# Mutating a minibinder against RPABC3

The target is subunit RPABC3 of DNA-directed RNA polymerases I, II, and III, from Ochrophyta.

Target sequence: MATATSARVTLFEDIFEITHLNPEGKKFDLVNRLSATGTTFECDLLLDYNCQIYSLLEGEKMTLVLASTLNLDGTPDDHTSYNPATSHNNELTLADNYEYVMHGRVFDVSYKKDGVVVIAISFGGLLCRLTGDQRHLSSVLPDMRLYVLIKKD

Starting binder sequence: GTTTRENITLELVYDVDDEDDPFAEFFDEEGFEKLKKFLEESEQRLRVREDGELIEIVGRNKATAEVEYDENGNKRVVITIDQVDLIITRTPQ

The predicted pose of the binder on its target:
């Protein structure tokens, strides 16, 4: 849960259960499309990810975070630099707590009937579709630069 | 541990005219132009602990998007992702 500074780094967080990998068949050599449902907010997720180097299976649960900055103190980052959370600079970032991290930009936010929003994000060409109640997704804004951070539970 | 450097090109094809493609609704003229504008270098960071090994991968992507039409005139969006300067480090645990 966000603390007294609830508008800080986290735009959205839930644990997702992976329901399908490549539900319409494998279309891409080194990319899987996963389908998942959020356990707390019941959001539906489609995410293209690099499966050459990161393994996810149907039925697994993963923590997924959308964040506007990797800085642990919540200060904005510039989104223009290569910033590995490694021993190179000895500074910890949010990425140090996760297994798979991509930077991207929101290219569409579509409000549907009954308070549902559909969000489309491009992570350098790997696409993400997130559908859910706008009350839980309201911090994700059009044109926003953000990170997706994933770890297996 | 070992460290390698690699360049990988990914090609992703999206069928804009296929109503069952979950991203087709986003590729009208405005959405496609926004996607093109937003394709930027991105970072991949991956930490995996498996079988006594920690695997760390850090790299950048450069991506482009183009519209193509198949032999039947169906519109497709092709995204090409060049993953350049991937540093792949495998550290025994």
């Amino acid at each position: 849960m966000a603390t007294a500074t609830s508008a800080r780094v986290t735009l959205f967080e839930d644990i997702f259960e992976i329901t399908h990998l490549n539900p319409e068949g494998k279309k891409f050599d080194l990319v899987n499309r996963l389908s998942a449902t959020g356990t707390t907010f019941e959001c539906d997720l489609l995410l293209d990810y690099n499966c050459q180097i990161y393994s996810l299976l149907e039925g697994e649960k993963m923590t997924l975070v959308l964040a506007s900055t990797l800085n642990l103190d919540g200060t904005p980052d510039d989104h223009t630099s290569y910033n590995p959370a490694t021993s190179h600079n000895n500074e910890l970032t949010l990425a140090d707590n996760y297994e798979y991290v991509m930077h991207g930009r929101v290219f569409d936010v579509s409000y549907k009937k009954d308070g549902v929003v559909v969000i489309a994000i491009s992570f350098g060409g790997l696409l993400c579709r997130l559908t859910g109640d706008q009350r839980h997704l309201s911090s994700v804004l059009p044109d926003m630069r953000l990170y997706v951070l994933i770890k297996k539970d | 541990g070992t460290t390698t450097r690699e360049n990988i090109t990914l090609e992703l094809v999206y069928d804009v005219d296929d109503e069952d493609d979950p991203f087709a609704e986003f590729f009208d003229e405005e959405g496609f132009e926004k996607l093109k504008k937003f394709l930027e270098e991105s970072e991949q960071r991956l930490r995996v602990r498996e079988d006594g090994e920690l695997i760390e991968i850090v790299g950048r992507n450069k991506a482009t998007a183009e519209v193509e039409y198949d032999e039947n005139g169906n519109k497709r969006v092709v995204i090409t992702i060049d993953q350049v300067d991937l540093i792949i480090t495998r550290t025994p645990q």

All structures and binding effects here are predicted by computation, not measured at the bench.

1. Problem: The starting binder is the first template. What does P22F/F26Y/Q44L do to it? Solution: Predicted affinity falls, so the template stays. Binder loop residue F22 adds contact with target R33 but loses a backbone hydrogen bond to target R129. In helix 1, Y26 gives up target V118 and R129, while L44 in strand 3 only grazes the surface. Lost packing may contribute, but no mutation is isolated.

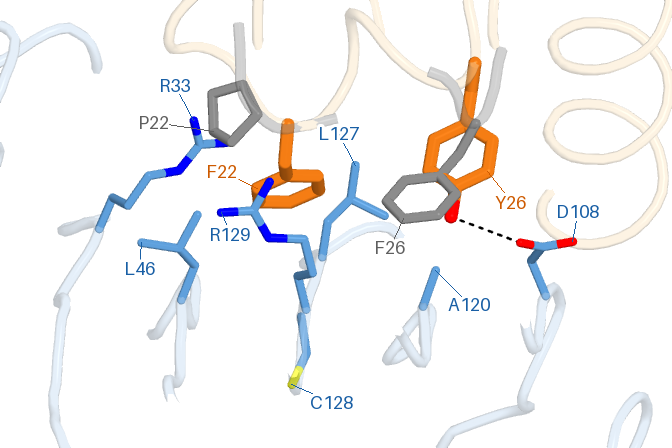
F26Y and P22F (old side chains gray, new orange) with target residues (blue) including R33, D108 and R129. The close-ups each come from a single predicted structure, whose polar contacts are dashed; a bond that most other predictions lack is treated as absent in the text.

2. Problem: How does Q44I, in binder strand 3, fare? Solution: It is predicted to strengthen binding and becomes the template. Glutamine only brushed target L126, and isoleucine has no lasting partner, so their contacts do not explain the gain. Isoleucine's preference for strands may help, as may a new hydrogen bond from binder E50 to the target's S55 backbone.

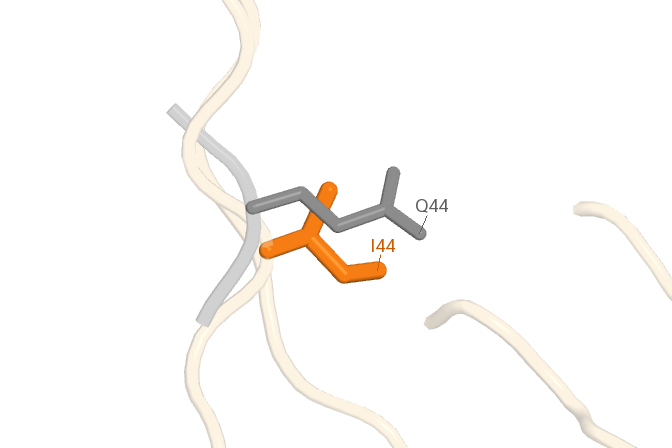
Q44I, with the old binder overlaid on the new pose and no target residue near enough to draw.

3. Problem: What follows from R47Q, further along that strand? Solution: Predicted affinity is essentially unchanged, and the template stays. Arginine's salt bridge to target D96 and contacts with target A95 give way to a hydrogen bond with target Y82. Backbone pairing with target V101 survives, and the side-chain changes may roughly cancel.

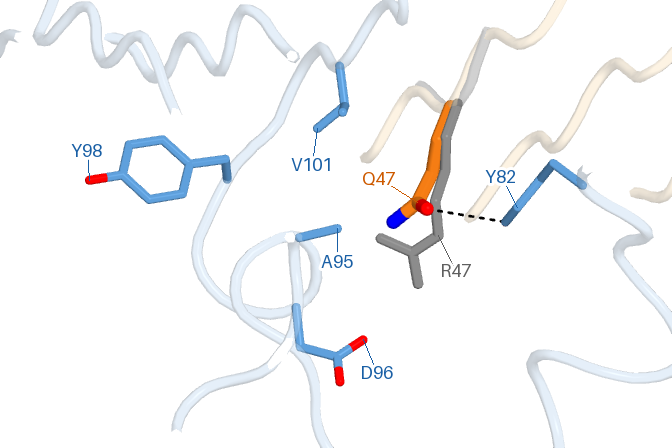
R47Q with target Y82, A95, D96 and V101.

4. Problem: What is the effect of F23L in binder helix 1? Solution: Predicted binding weakens, and the candidate is dropped. Leucine still meets target R33, L127 and R129 but misses C128, and binder E25 loses its salt bridges to target K112 and R129. A flat ring probably fills this arginine-flanked site better.

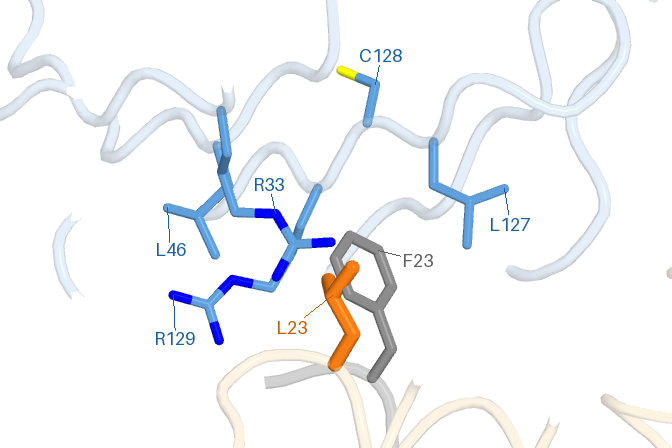
F23L with target R33, L127, C128 and R129.

5. Problem: How does P22F/E43F/L46V compare with the template? Solution: Predicted affinity rises, and these mutations carry forward. In strand 3, where glutamate hardly reached the target, F43 lies against target Y82, V101, H103 and Y147 and pairs its backbone with H103. That largely aromatic patch plausibly suits a ring. Binder F22 adds target P23 and E24, while binder V46 keeps target I53 and Y100 but leaves N50. The pose also shifts, and credit cannot be divided here.

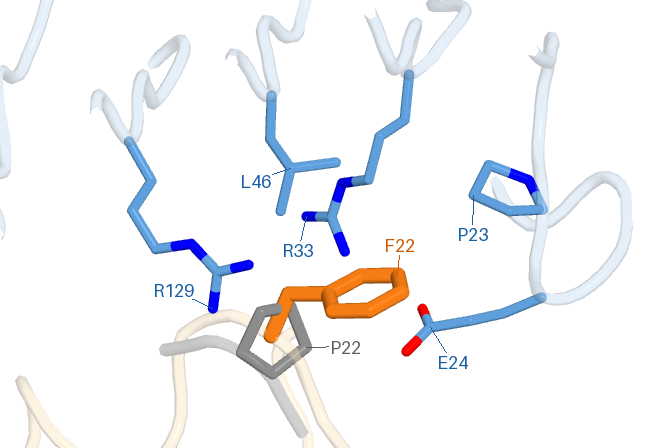
P22F with target P23, E24, L46 and R129.

6. Problem: What happens with L12M/F23Y/F38L? Solution: The candidate is predicted to strengthen binding and takes over as template. Binder Y23 keeps a ring, exchanges target C128 for F107, and hydrogen-bonds to the target's R129 backbone. In helix 2, L38 retains target F107, trades R105, V106 and D143 for S122 and L127, and bonds through its backbone to S122. In strand 2, M12 keeps target F28 but loses L126. Binder Y14 also switches its hydrogen bond from target D48 to R33. The new polar contacts may help, though the gain belongs to the set.

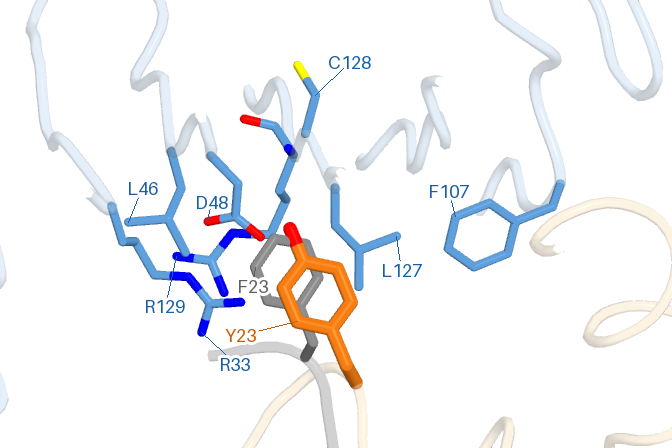
F23Y with target R33, F107, L127 and R129.

7. Problem: Where does S42Y/I44V/A63Y lead? Solution: Predicted affinity falls sharply, and the template holds. Binder S42, in strand 3, hydrogen-bonded to the target backbone at H103 and G124; tyrosine rests there without those bonds. Binder V44 swaps target M102 for I53. In strand 4, Y63 presses on target G124 and G125, which alanine only skimmed. Bulk beside this glycine loop may be the trouble.

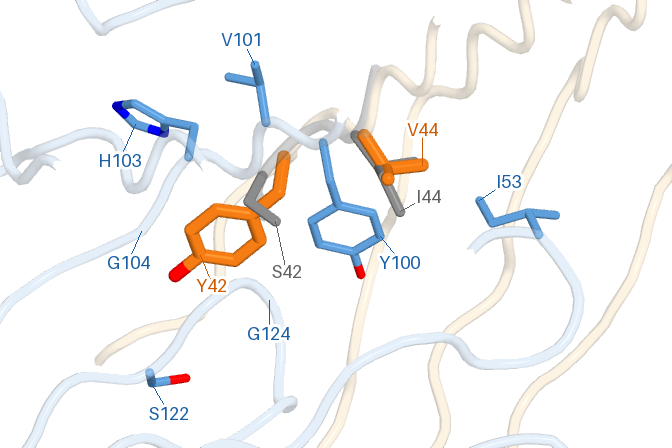
S42Y and I44V with target I53, Y100, H103 and G124.

8. Problem: What does F22D/V46Y/E56N do? Solution: It is predicted to weaken binding greatly and is discarded. Binder D22 abandons the nonpolar target residues V118 and A120, gaining a salt bridge to target R33 but approaching the like-charged target E24. Binder Y46 adds target N50 to I53 and Y100, and N56 in strand 4 merely brushes target H88. Charge at binder position 22 or bulk at 46 could be responsible.

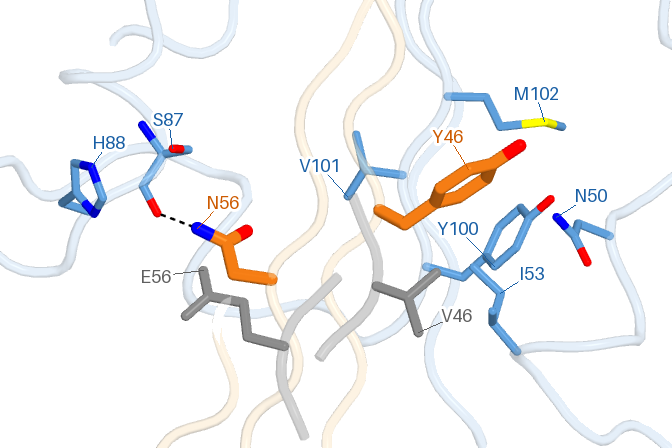
V46Y and E56N with target N50, I53, H88 and Y100.

9. Problem: How does A63H fare alone? Solution: Predicted affinity drops steeply, so alanine stays. Histidine settles against target G124, and binder F22 loses target V118 and A120. Taken with candidate 7, this suggests that a ring has too little room opposite the glycine loop and disturbs packing elsewhere.

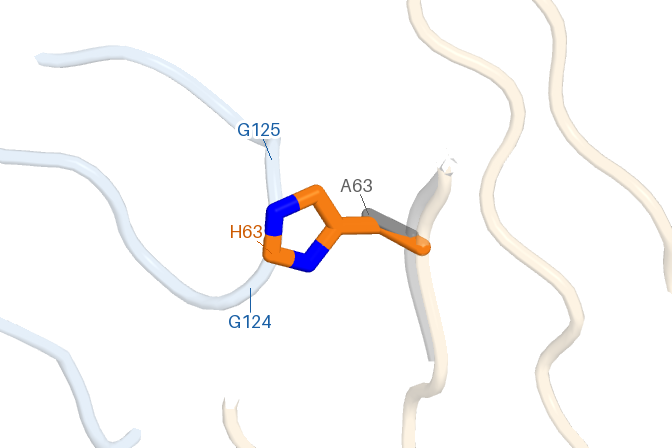
A63H with target G124 and G125.

10. Problem: What results from F43P in binder strand 3? Solution: Much weaker binding is predicted, and the template is kept. Packing against target Y82, H103 and Y147 disappears, as does backbone pairing with H103. In the shifted pose, proline only grazes target G124. Lacking both an aromatic ring and a backbone NH, it probably undermines packing and strand pairing together.

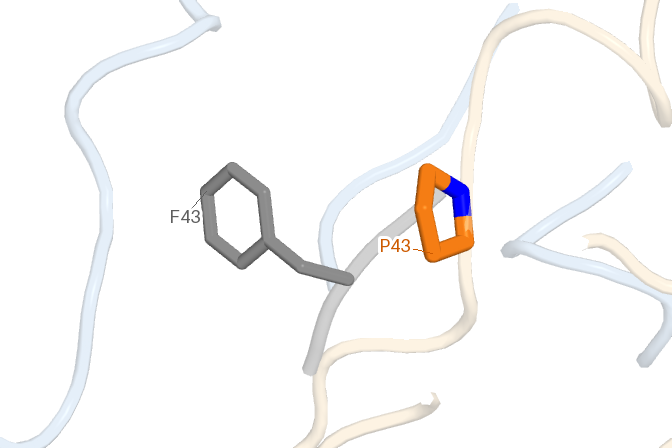
F43P, with the old binder overlaid on the new pose and no target residue within drawing range.

11. Problem: And V46H, in the same strand? Solution: Predicted affinity falls a long way, so valine remains. Histidine leaves target I53 and Y100 for M102, the pose moves, and binder F22 and Y23 lose some packing. Since leucine and valine both occupy the original patch, it seems to prefer an aliphatic side chain to a polar ring.

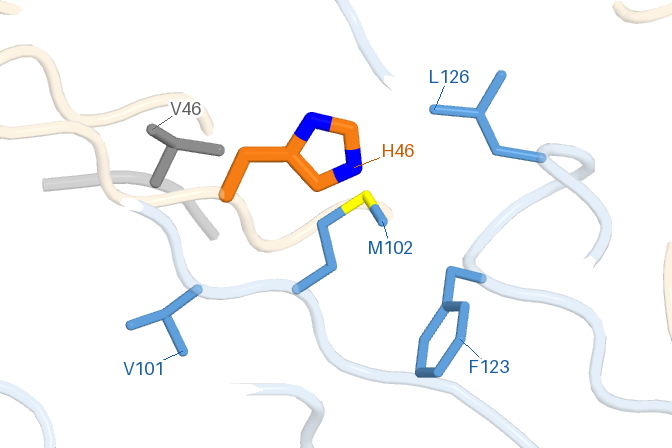
V46H, with the old binder overlaid on the new pose, beside target V101, M102, F123 and L126.

12. Problem: What does F43V change? Solution: It is predicted to weaken binding and is not kept. Valine preserves backbone pairing with target H103 and contact with target Y82, but no longer packs against target H103 or Y147. The loss is milder than with proline, suggesting that the backbone bond and the ring each contribute.

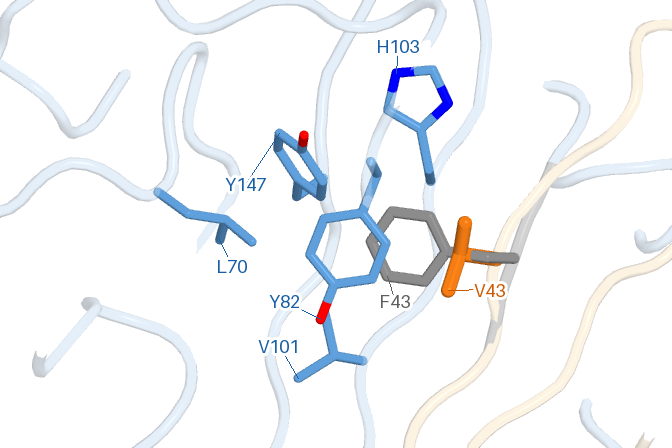
F43V with target Y82, V101, H103 and Y147.

13. Problem: How does Y14F/S42F/R60P compare? Solution: A large fall in predicted affinity leaves the template in place. Without its hydroxyl, F14 in strand 2 loses the hydrogen bond to target R33, though it touches target F28 and L127. Binder F42 replaces serine's hydrogen bonds with packing against target M102, F123 and G124. Binder position 60 has no stable contact either way, but proline could strain strand 4. Any of these may contribute.

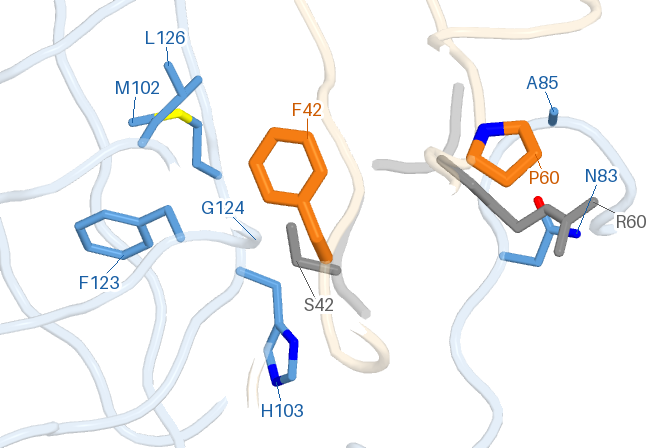
S42F and R60P with target M102, H103, F123 and G124.

14. Problem: What comes of F22M/Y23A/I81L? Solution: Predicted binding is far weaker, and the candidate is set aside. Binder A23 scarcely reaches target L127, losing tyrosine's packing and hydrogen bond. Binder M22 moves from target V118 and A120 to R33, L46 and L127, while L81 in strand 5 loses target G125. Candidate 4 makes the missing ring at binder position 23 a likely contributor.

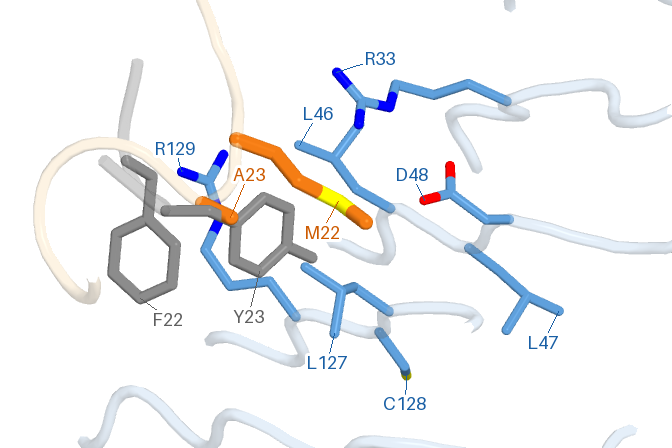
F22M and Y23A with target R33, L46, L127 and R129.

15. Problem: What is the effect of Y23F/K37A/S42H? Solution: Predicted affinity falls, and the template stands. Binder F23 regains target C128 but loses F107 and the bond to R129. In helix 2, A37 forfeits lysine's salt bridge to target D143 and its packing against target R105 and F107. Binder H42 touches target G124 without serine's hydrogen bonds. Each mutation removes polar contact, so the cost may be shared.

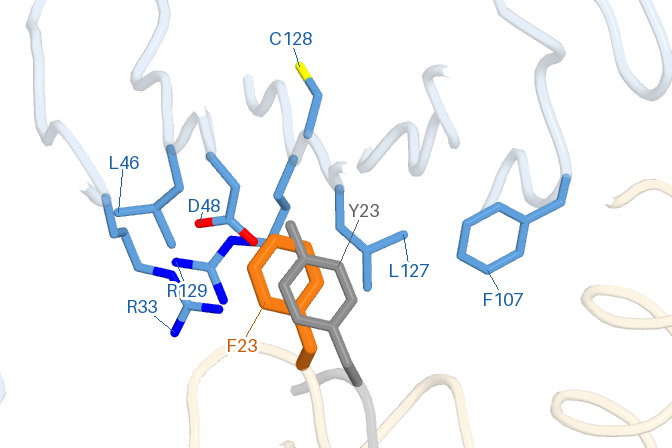
Y23F with target R33, F107, C128 and R129.

The best design is candidate 6, which carries L12M/P22F/F23Y/F38L/E43F/Q44I/L46V and is predicted to bind far more strongly than the start.

Final binder sequence: GTTTRENITLEMVYDVDDEDDFYAEFFDEEGFEKLKKLLEESFIRVRVREDGELIEIVGRNKATAEVEYDENGNKRVVITIDQVDLIITRTPQ

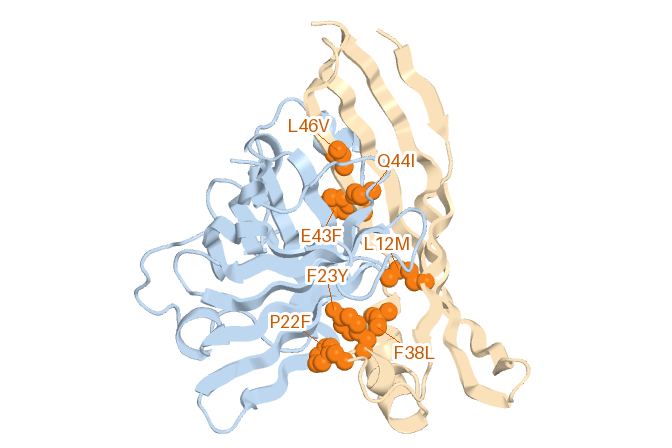
The final complex, with the target pale blue, the binder pale orange and side chains that differ from the start as orange spheres.

The predictions favor a binder whose strand 3 pairs with the target backbone at E99, V101 and H103. Along that strand, they favor phenylalanine at 43 for target Y82, H103 and Y147, isoleucine over glutamine at 44, and an aliphatic residue at 46 for target I53 and Y100. Small residues seem best near target G124: alanine at binder position 63 and a hydrogen-bonding serine at 42, although serine was only replaced alongside other mutations.

Around target R33, F107, L127 and R129, the predictions favor an aromatic ring at binder position 23, tyrosine in the best design. With less direct evidence, they support nonpolar binder residues F22 and L38, hydrogen-bonding Y14 and salt-bridging K37. They argue against proline or valine at binder position 43, polar rings at 46, bulk at 42 or 63, and removing the ring at 23.